The target was a PqqD family protein from Lachnospiraceae, or possibly one domain of it. Its binding site was a mostly helical surface that mixed acidic and hydrophobic side chains.

Target sequence: MKRYQLRYAAGTYWLSDTNPEGSVIPRPLELNETATEIWKMLEDGKKTEEIAEIFSEGNEGQKKEIQHDIEQFIDQLRQNNIDI

The binder was a nanobody with this starting sequence: QVQLQESGGGLVQAGGSLRLSCAASGRTLRYFVIGWFRQAPGKEREFVAAIEWYGGSTKYVDSVKGRFTISRDNSKNTVYLEMNSLKPEDTAVYYCGAILFYSGGPYDPDGYDYWGQGTQVTVSS

This is the structural model for those sequences.
């Protein structure tokens, strides 16, 4: 069973830790739809550069900006105790 | 880079309506979340509404639900905030912001990467 589960509830997406360390269960993290797509690709083992290429659709200027945004998203997840 | 330009602010009597626009250039907003925030004098910038360009889902702060409507127009790369039943407490500078994705919701202005310069909304009693 995966440690992190993505669920749709109450009109939005939630990422939750189903096997947290310690006695306190962290609150689910609300994600936008684009973030859920990024999450699924990261779970599948795609590298940030590869994901940025998909979202840029061949526009090299946009690819670099998107890759930076994805790296910041990963940092936000780690700050919320989601290690991916 | 994304450049954002707000417009449509002004002076209006309580109970009146305004429509704000947030026009984007530089990049299409195809995958962005666009948020409206407002800042009254001496206060922090606070969340008002957000729309996800992809899928079109929307979120609102409770104090504006039923009065404000956020929408988008793909052909103009523009997001709108239709404000109805305006109250003096809605008086603020309104800013639009853009971010590609969030974790923990669209509510924190510190999470947004791009901002417009703001448009003043003043609601007189």
């Amino acid at each position: 069973m995966k440690r992190y589960q993505l669920r749709y509830a109450a009109g939005t997406y939630w990422l939750s830790d189903t096997n947290p360390e310690g006695s306190v269960i962290p609150r689910p993290l609300e994600l936008n739809e684009t973030a859920t797509e990024i999450w699924k690709m990261l779970e599948d083992g795609k590298k940030t550069e590869e994901i940025a290429e998909i979202f840029s659709e061949g526009n090299e200027g946009q690819k670099k900006e998107i890759q930076h945004d994805i790296e910041q998203f990963i940092d936000q997840l780690r700050q919320n105790n989601i290690d991916i | 880079q994304v450049q954002l330009q707000e417009s449509g602010g002004g002076l209006v009597q309580a109970g009146g309506s305004l429509r704000l626009s947030c026009a984007a250039s530089g990049r299409t907003l195809r995958y962005f979340v666009i948020g409206w925030f407002r800042q009254a004098p001496g206060k922090e910038r606070e969340f008002v509404a957000a729309i996800e360009w992809y899928g079109g889902s929307t979120k609102y702060v409770d104090s504006v639900k039923g009065r404000f409507t956020i929408s988008r127009d793909n052909s103009k790369n523009t997001v709108y905030l239709e404000m109805n039943s305006l109250k003096p407490e809605d008086t603020a500078v309104y800013y639009c912001g853009a971010i590609l994705f969030y974790s923990g919701g669209p509510y924190d202005p510190d999470g947004y990467d791009y901002w417009g310069q703001g448009t003043q909304v003043t609601v007189s009693s």

On the target, A35, I38, F55, I66, I70 and F73 made up the hydrophobic part of the site, while E30, E33, E37, E57, E65 and D69 supplied negative charge. The nanobody met it with all three binding loops, CDR1, CDR2 and CDR3. Nothing here was measured: all structures and binding effects were computational predictions. Each design was built from and compared with the working design, the best one up to that point.

Once E52F, L100R, F101L and S103W were made, the predicted interaction with the target was undermined. In CDR2, E52 had hydrogen-bonded to the backbone of target E33. In CDR3, L100 had rested on target D69, F101 had filled the hydrophobic patch, and S103 had hydrogen-bonded to target Q76. The variant could not be placed reliably on the target, and no single change could be blamed.

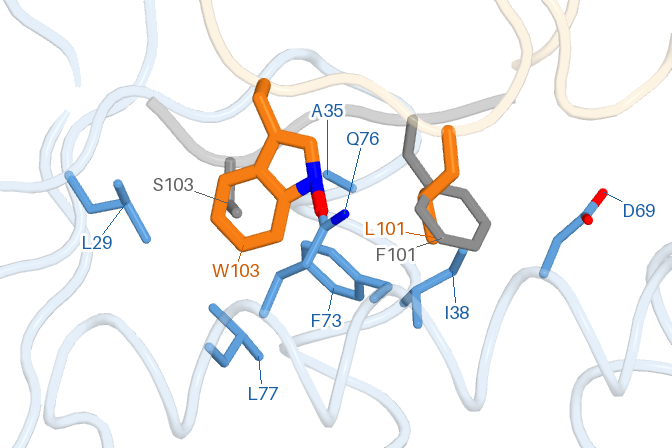
F101L and S103W are shown near target I38, F73 and Q76, with old side chains gray, new ones orange and target residues blue. Only one of the repeated predictions is pictured each time, with dashes for its possible hydrogen bonds; only those that persist from model to model count as bonds in the text.

The Y31W and Y102D variant lost predicted affinity. Binder Y31, in CDR1, had leaned on target F55, and Y102, in CDR3, had covered target E30, L31 and N32. No dependable model of the new complex emerged, though an aspartate would give up the ring's broad surface and might be repelled by target E30.

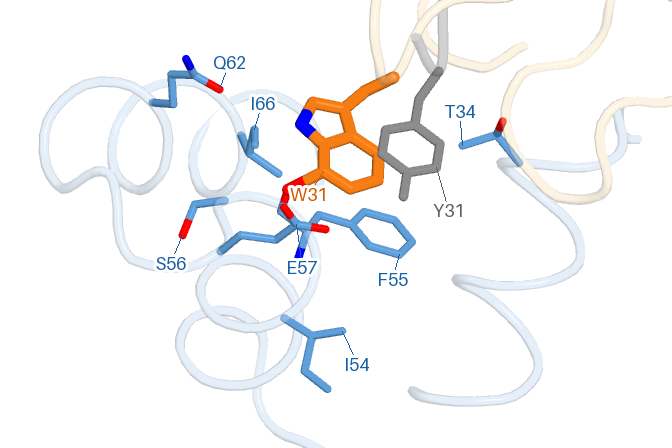
Y31W is shown near target T34, F55 and I66.

Predicted binding after R30T and D113R remained comparable. In CDR1, threonine gave up the salt bridge from R30 to target E57. In CDR3, R113 replaced a like-charge approach to target D69 with a salt bridge and hydrogen-bonded to the backbone of target E65. The gain and loss may have cancelled, and neither change was kept.

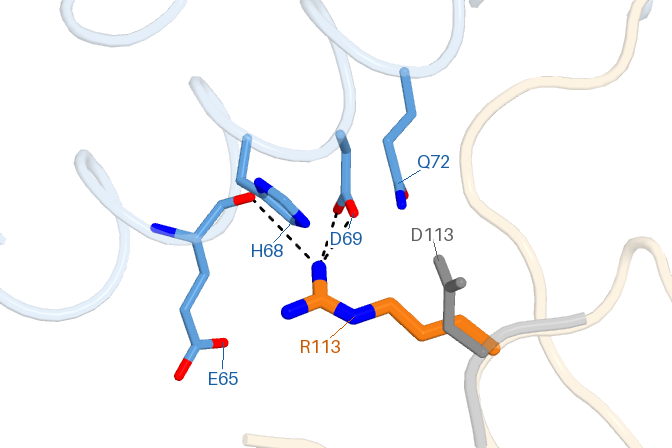
D113R is shown near target E65, D69 and Q72.

With R27S and Y107I in place, the modelled interaction was weakened. R27, in CDR1, had formed a salt bridge with target E65, and Y107, in CDR3, had hydrogen-bonded to target E30. The new arrangement was uncertain, but serine lacks the charge for the first contact and isoleucine the hydroxyl for the second.

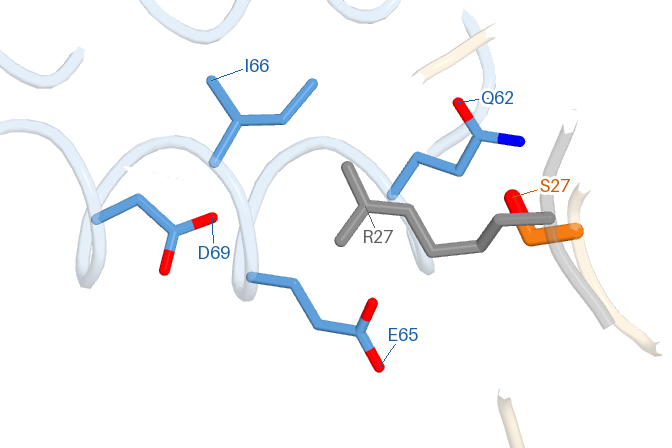
R27S is laid onto the earlier design's pose, near target Q62, E65 and D69.

The R27K and Y102T variant lost computed affinity and had no clear placement on the target. Lysine kept the charge with which R27 had paired with target E65, whereas threonine was much smaller than the ring that had lain along target E30 to N32. Losing that ring was a plausible cause, though the two changes were not separated.

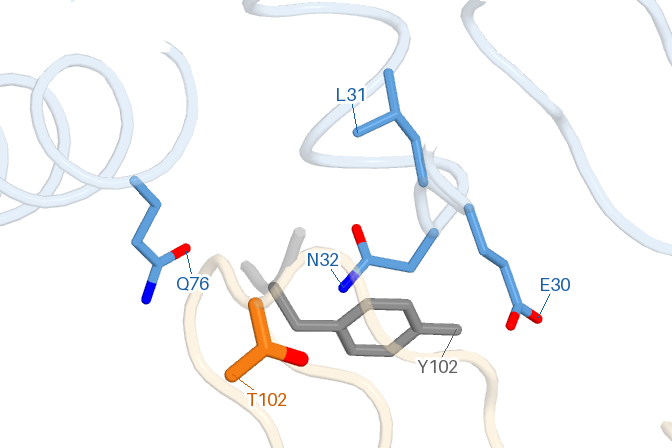
Y102T is shown near target E30, L31, N32 and Q76.

Predicted binding after L100G and F101Y deteriorated. L100 had lain against target D69, and F101 among target A35, I38, I70 and F73. Glycine removes a side chain, and tyrosine may have brought a hydroxyl into greasy surroundings, but the model was too uncertain to check this. The starting sequence remained the working design.

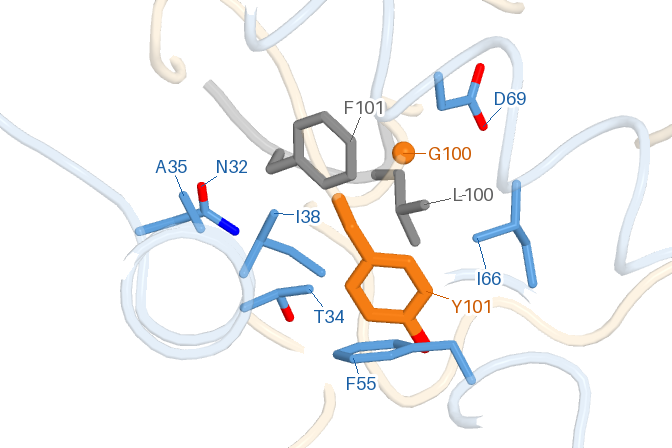
F101Y and L100G are laid onto the earlier design's pose, near target A35, I38 and D69.

Once L100R and P106E were made in CDR3, the predicted interaction was strengthened, and this became the working design. R100 lost leucine's backbone hydrogen bond to target N32 but formed a salt bridge with target D69. E106 hydrogen-bonded to target N32, where proline had made no lasting contact. The binder also shifted, bringing its T28 onto target Q62. L100R had appeared earlier in a losing design, so its value may have depended on the accompanying changes.

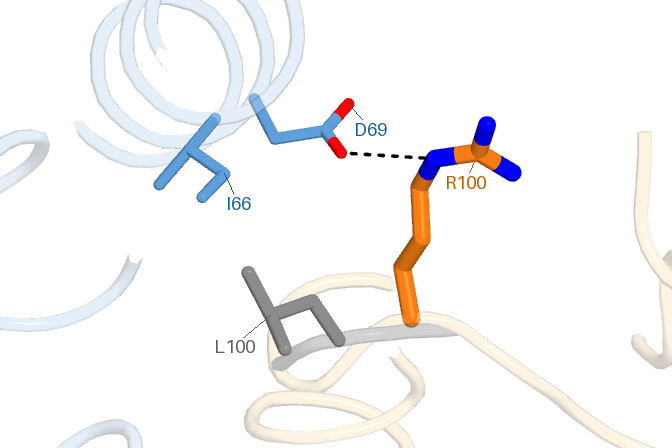
L100R is shown near target I66 and D69.

The Y31L, F32Y, G55S and S103G variant gained a great deal of predicted affinity, and all four changes were carried forward. Binder Y31 had touched target F55 and I66 and hydrogen-bonded to target D69. Leucine gave up that bond but reached target I38 and I70 as well as F55 and I66. Binder Y32, S55 and G103, one in each loop, only grazed the target. A better hydrophobic fit at position 31 was therefore the likeliest explanation, although that change was never tried alone.

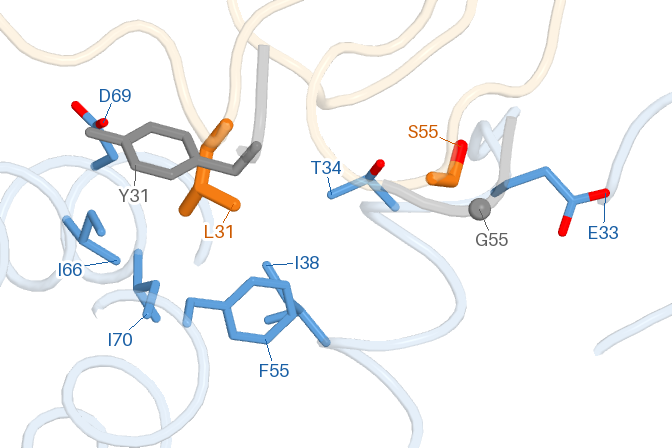
Y31L and G55S are shown near target E33, I38, F55, I66 and I70.

Modelled binding after R27L, L31P, S57N and Y102T deteriorated sharply. Binder L27 lost the salt bridge that arginine had by then formed with target D69, and P31 touched that aspartate instead of the hydrophobic patch. Binder Y102 had come to lie on target F73 and Q76, but threonine only brushed the latter. In CDR2, N57 met target E33 as serine had, so the damage probably came from among the other three changes.

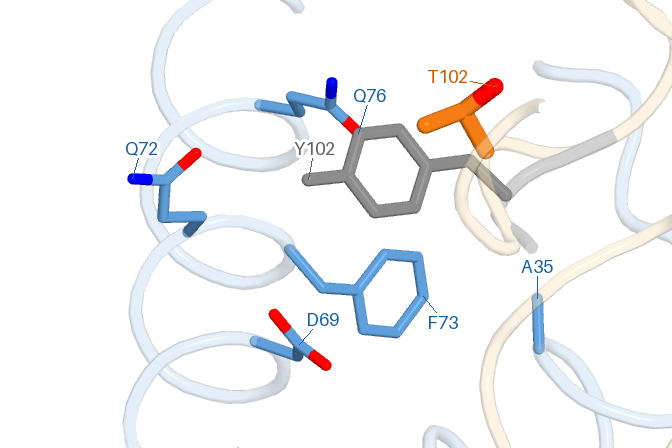
Y102T is shown near target Q72, F73 and Q76.

Once T28Y, S55Q, S57K and F101H were made, the predicted interaction was severely undermined. Binder T28 had sat against target Q62 and E65, the two CDR2 serines near target E33, and F101 against target A35, I38 and F73. No trustworthy placement was found. Three small residues had grown and a hydrophobic ring had turned polar, so crowding and poorer burial were both possible.

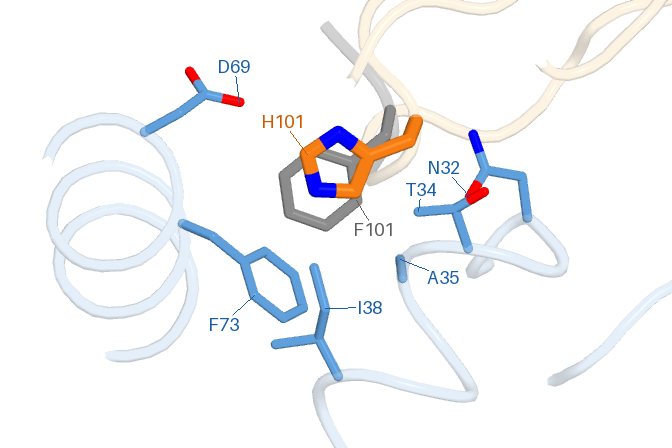
F101H is shown near target T34, A35, I38 and F73.

The R27P and E52Q variant lost predicted affinity. Binder Q52 reproduced glutamate's hydrogen bonds to target E33 and T34. P27 still touched target E65 but lost the salt bridge to target D69, and the neighbouring binder T28 lost its backbone hydrogen bond to target E65. This pointed toward proline, which removes a charge and constrains the loop.

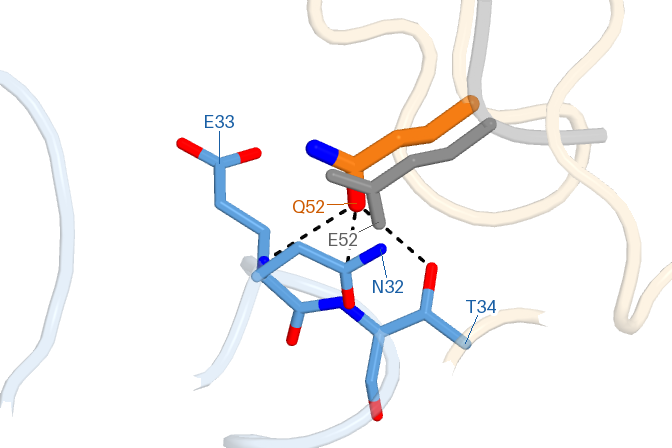
E52Q is shown near target N32, E33 and T34.

Computed binding after L29V and I99K improved, and both changes entered the working design. Neither position, in CDR1 and CDR3 respectively, touched the target consistently before or after. Elsewhere, binder Y102 gained contact with target Q72 but lost a backbone hydrogen bond to target N32, and binder L31 lost contact with target I70. These contacts did not explain the gain.

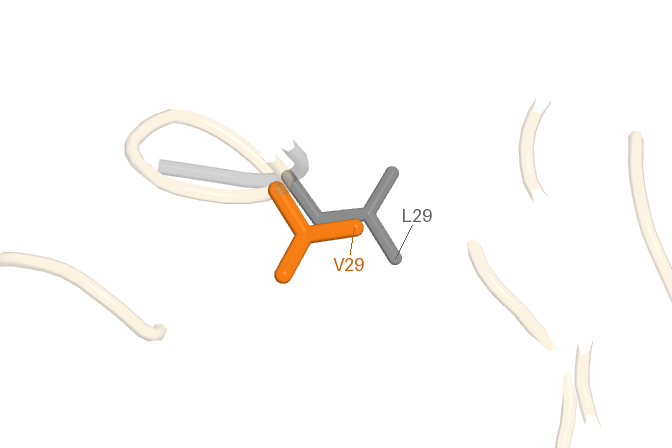
L29V is shown with no target residue close enough to be drawn.

With R30G, F101Y, G104T and G105Y in place, the modelled interaction was greatly weakened. Glycine erased R30's salt bridge with target E57, its hydrogen bond to the backbone of target F55 and its contact with target I66. Y101 kept most of phenylalanine's contacts but lost target D69. Further along CDR3, T104 made no lasting contact and Y105 leaned on target E30. The clearest loss was at position 30, though any of the changes could have contributed.

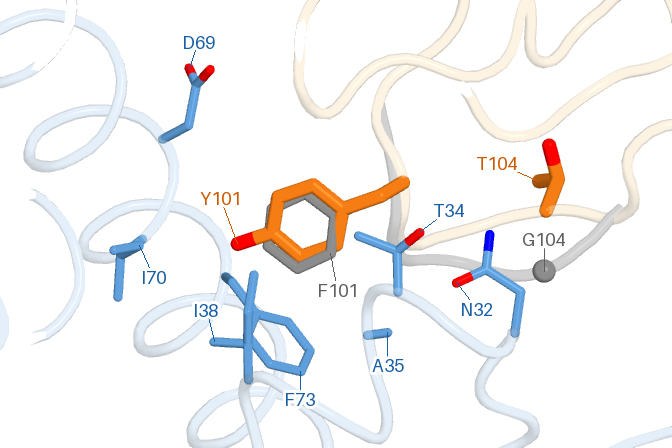
F101Y and G104T are shown near target N32, I38, D69 and F73.

The T28L, R30H, Y32S and E52Y variant lost a great deal of predicted affinity. The binder shifted: L28 left target Q62, E65 and I66, H30 traded arginine's contacts for target D69, and S32 settled against target T34. Y52 stayed beside target N32 and E33 without glutamate's hydrogen bonds, and binder L31 lost target I38. The new contacts apparently could not replace so many anchors.

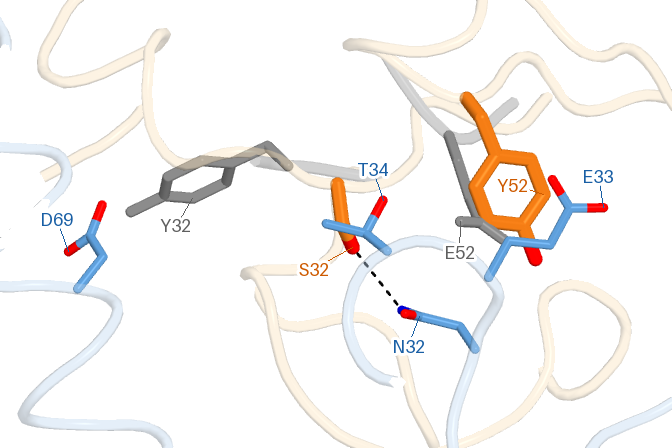
E52Y and Y32S are shown near target N32, E33, T34 and D69.

Predicted binding after T28S and Y54N remained comparable, and the working design stayed as it was. Binder S28 covered less of the target than threonine but kept the backbone hydrogen bond to target E65. In CDR2, N54 kept tyrosine's hydrogen bond to target E37 and its contacts with target T34 and F55. Smaller polar residues seemed adequate when those bonds survived.

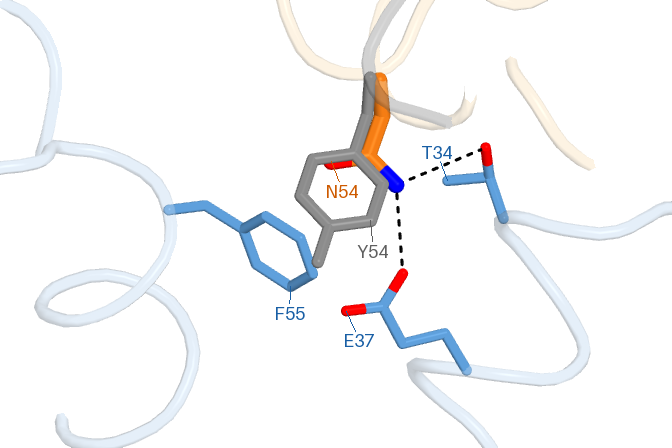
Y54N is shown near target T34, E37 and F55.

Once R30V and Y102N were made, the computed interaction was undermined. Binder V30 still touched target I66 but could not form arginine's salt bridge with target E57 or its hydrogen bond to the backbone of target F55. N102 left target Q72, F73 and Q76 and only skimmed target N32 and A35. Either loss could have accounted for the decline.

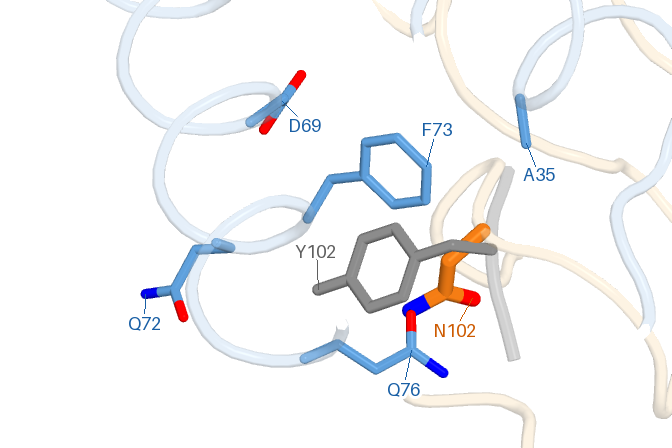
Y102N is shown near target A35, Q72, F73 and Q76.

The best design overall carried L29V, Y31L, F32Y, G55S, I99K, L100R, S103G and P106E. It was predicted to bind far better than the starting nanobody, and its interface was modelled with confidence.

Final sequence: QVQLQESGGGLVQAGGSLRLSCAASGRTVRLYVIGWFRQAPGKEREFVAAIEWYSGSTKYVDSVKGRFTISRDNSKNTVYLEMNSLKPEDTAVYYCGAKRFYGGGEYDPDGYDYWGQGTQVTVSS

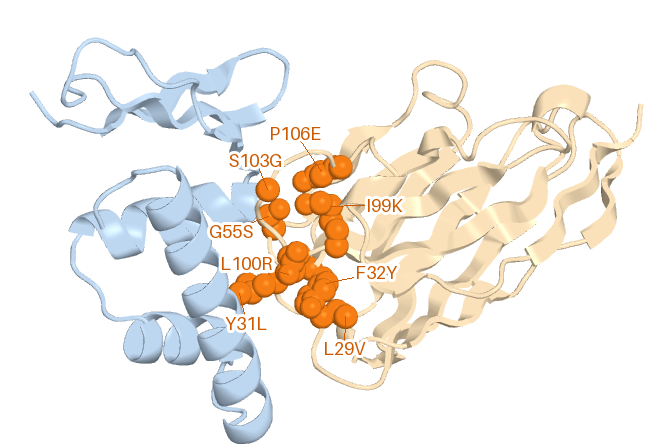
The final complex is shown with the target pale blue, the binder pale orange and the side chains that differ from the start as orange spheres.

The predictions favored a binder with a hydrophobic centre: leucine at 31 against target I38, F55 and I66, phenylalanine at 101 against target A35, I38 and F73, and tyrosine at 102 across target Q72, F73 and Q76. Around it they favored positive charge facing the acids, with binder R27 paired to target D69 and R30 to target E57. Binder R100 arrived with a gain, although its salt bridge was not among the final contacts. Hydrogen bonds completed the interface, from the backbone of a small residue at 28 to target E65, from E52 to target E33 and T34, from tyrosine or asparagine at 54 to target E37, and from E106 to target N32.

Because changes always came in groups, the warnings were patterns rather than proofs. The predictions disfavored every design that replaced binder F101 or Y102, removed R27, put proline in CDR1, enlarged position 28 or placed an aromatic ring at 52. They tolerated the loss of R30 only in a design that also gained a salt bridge to target D69.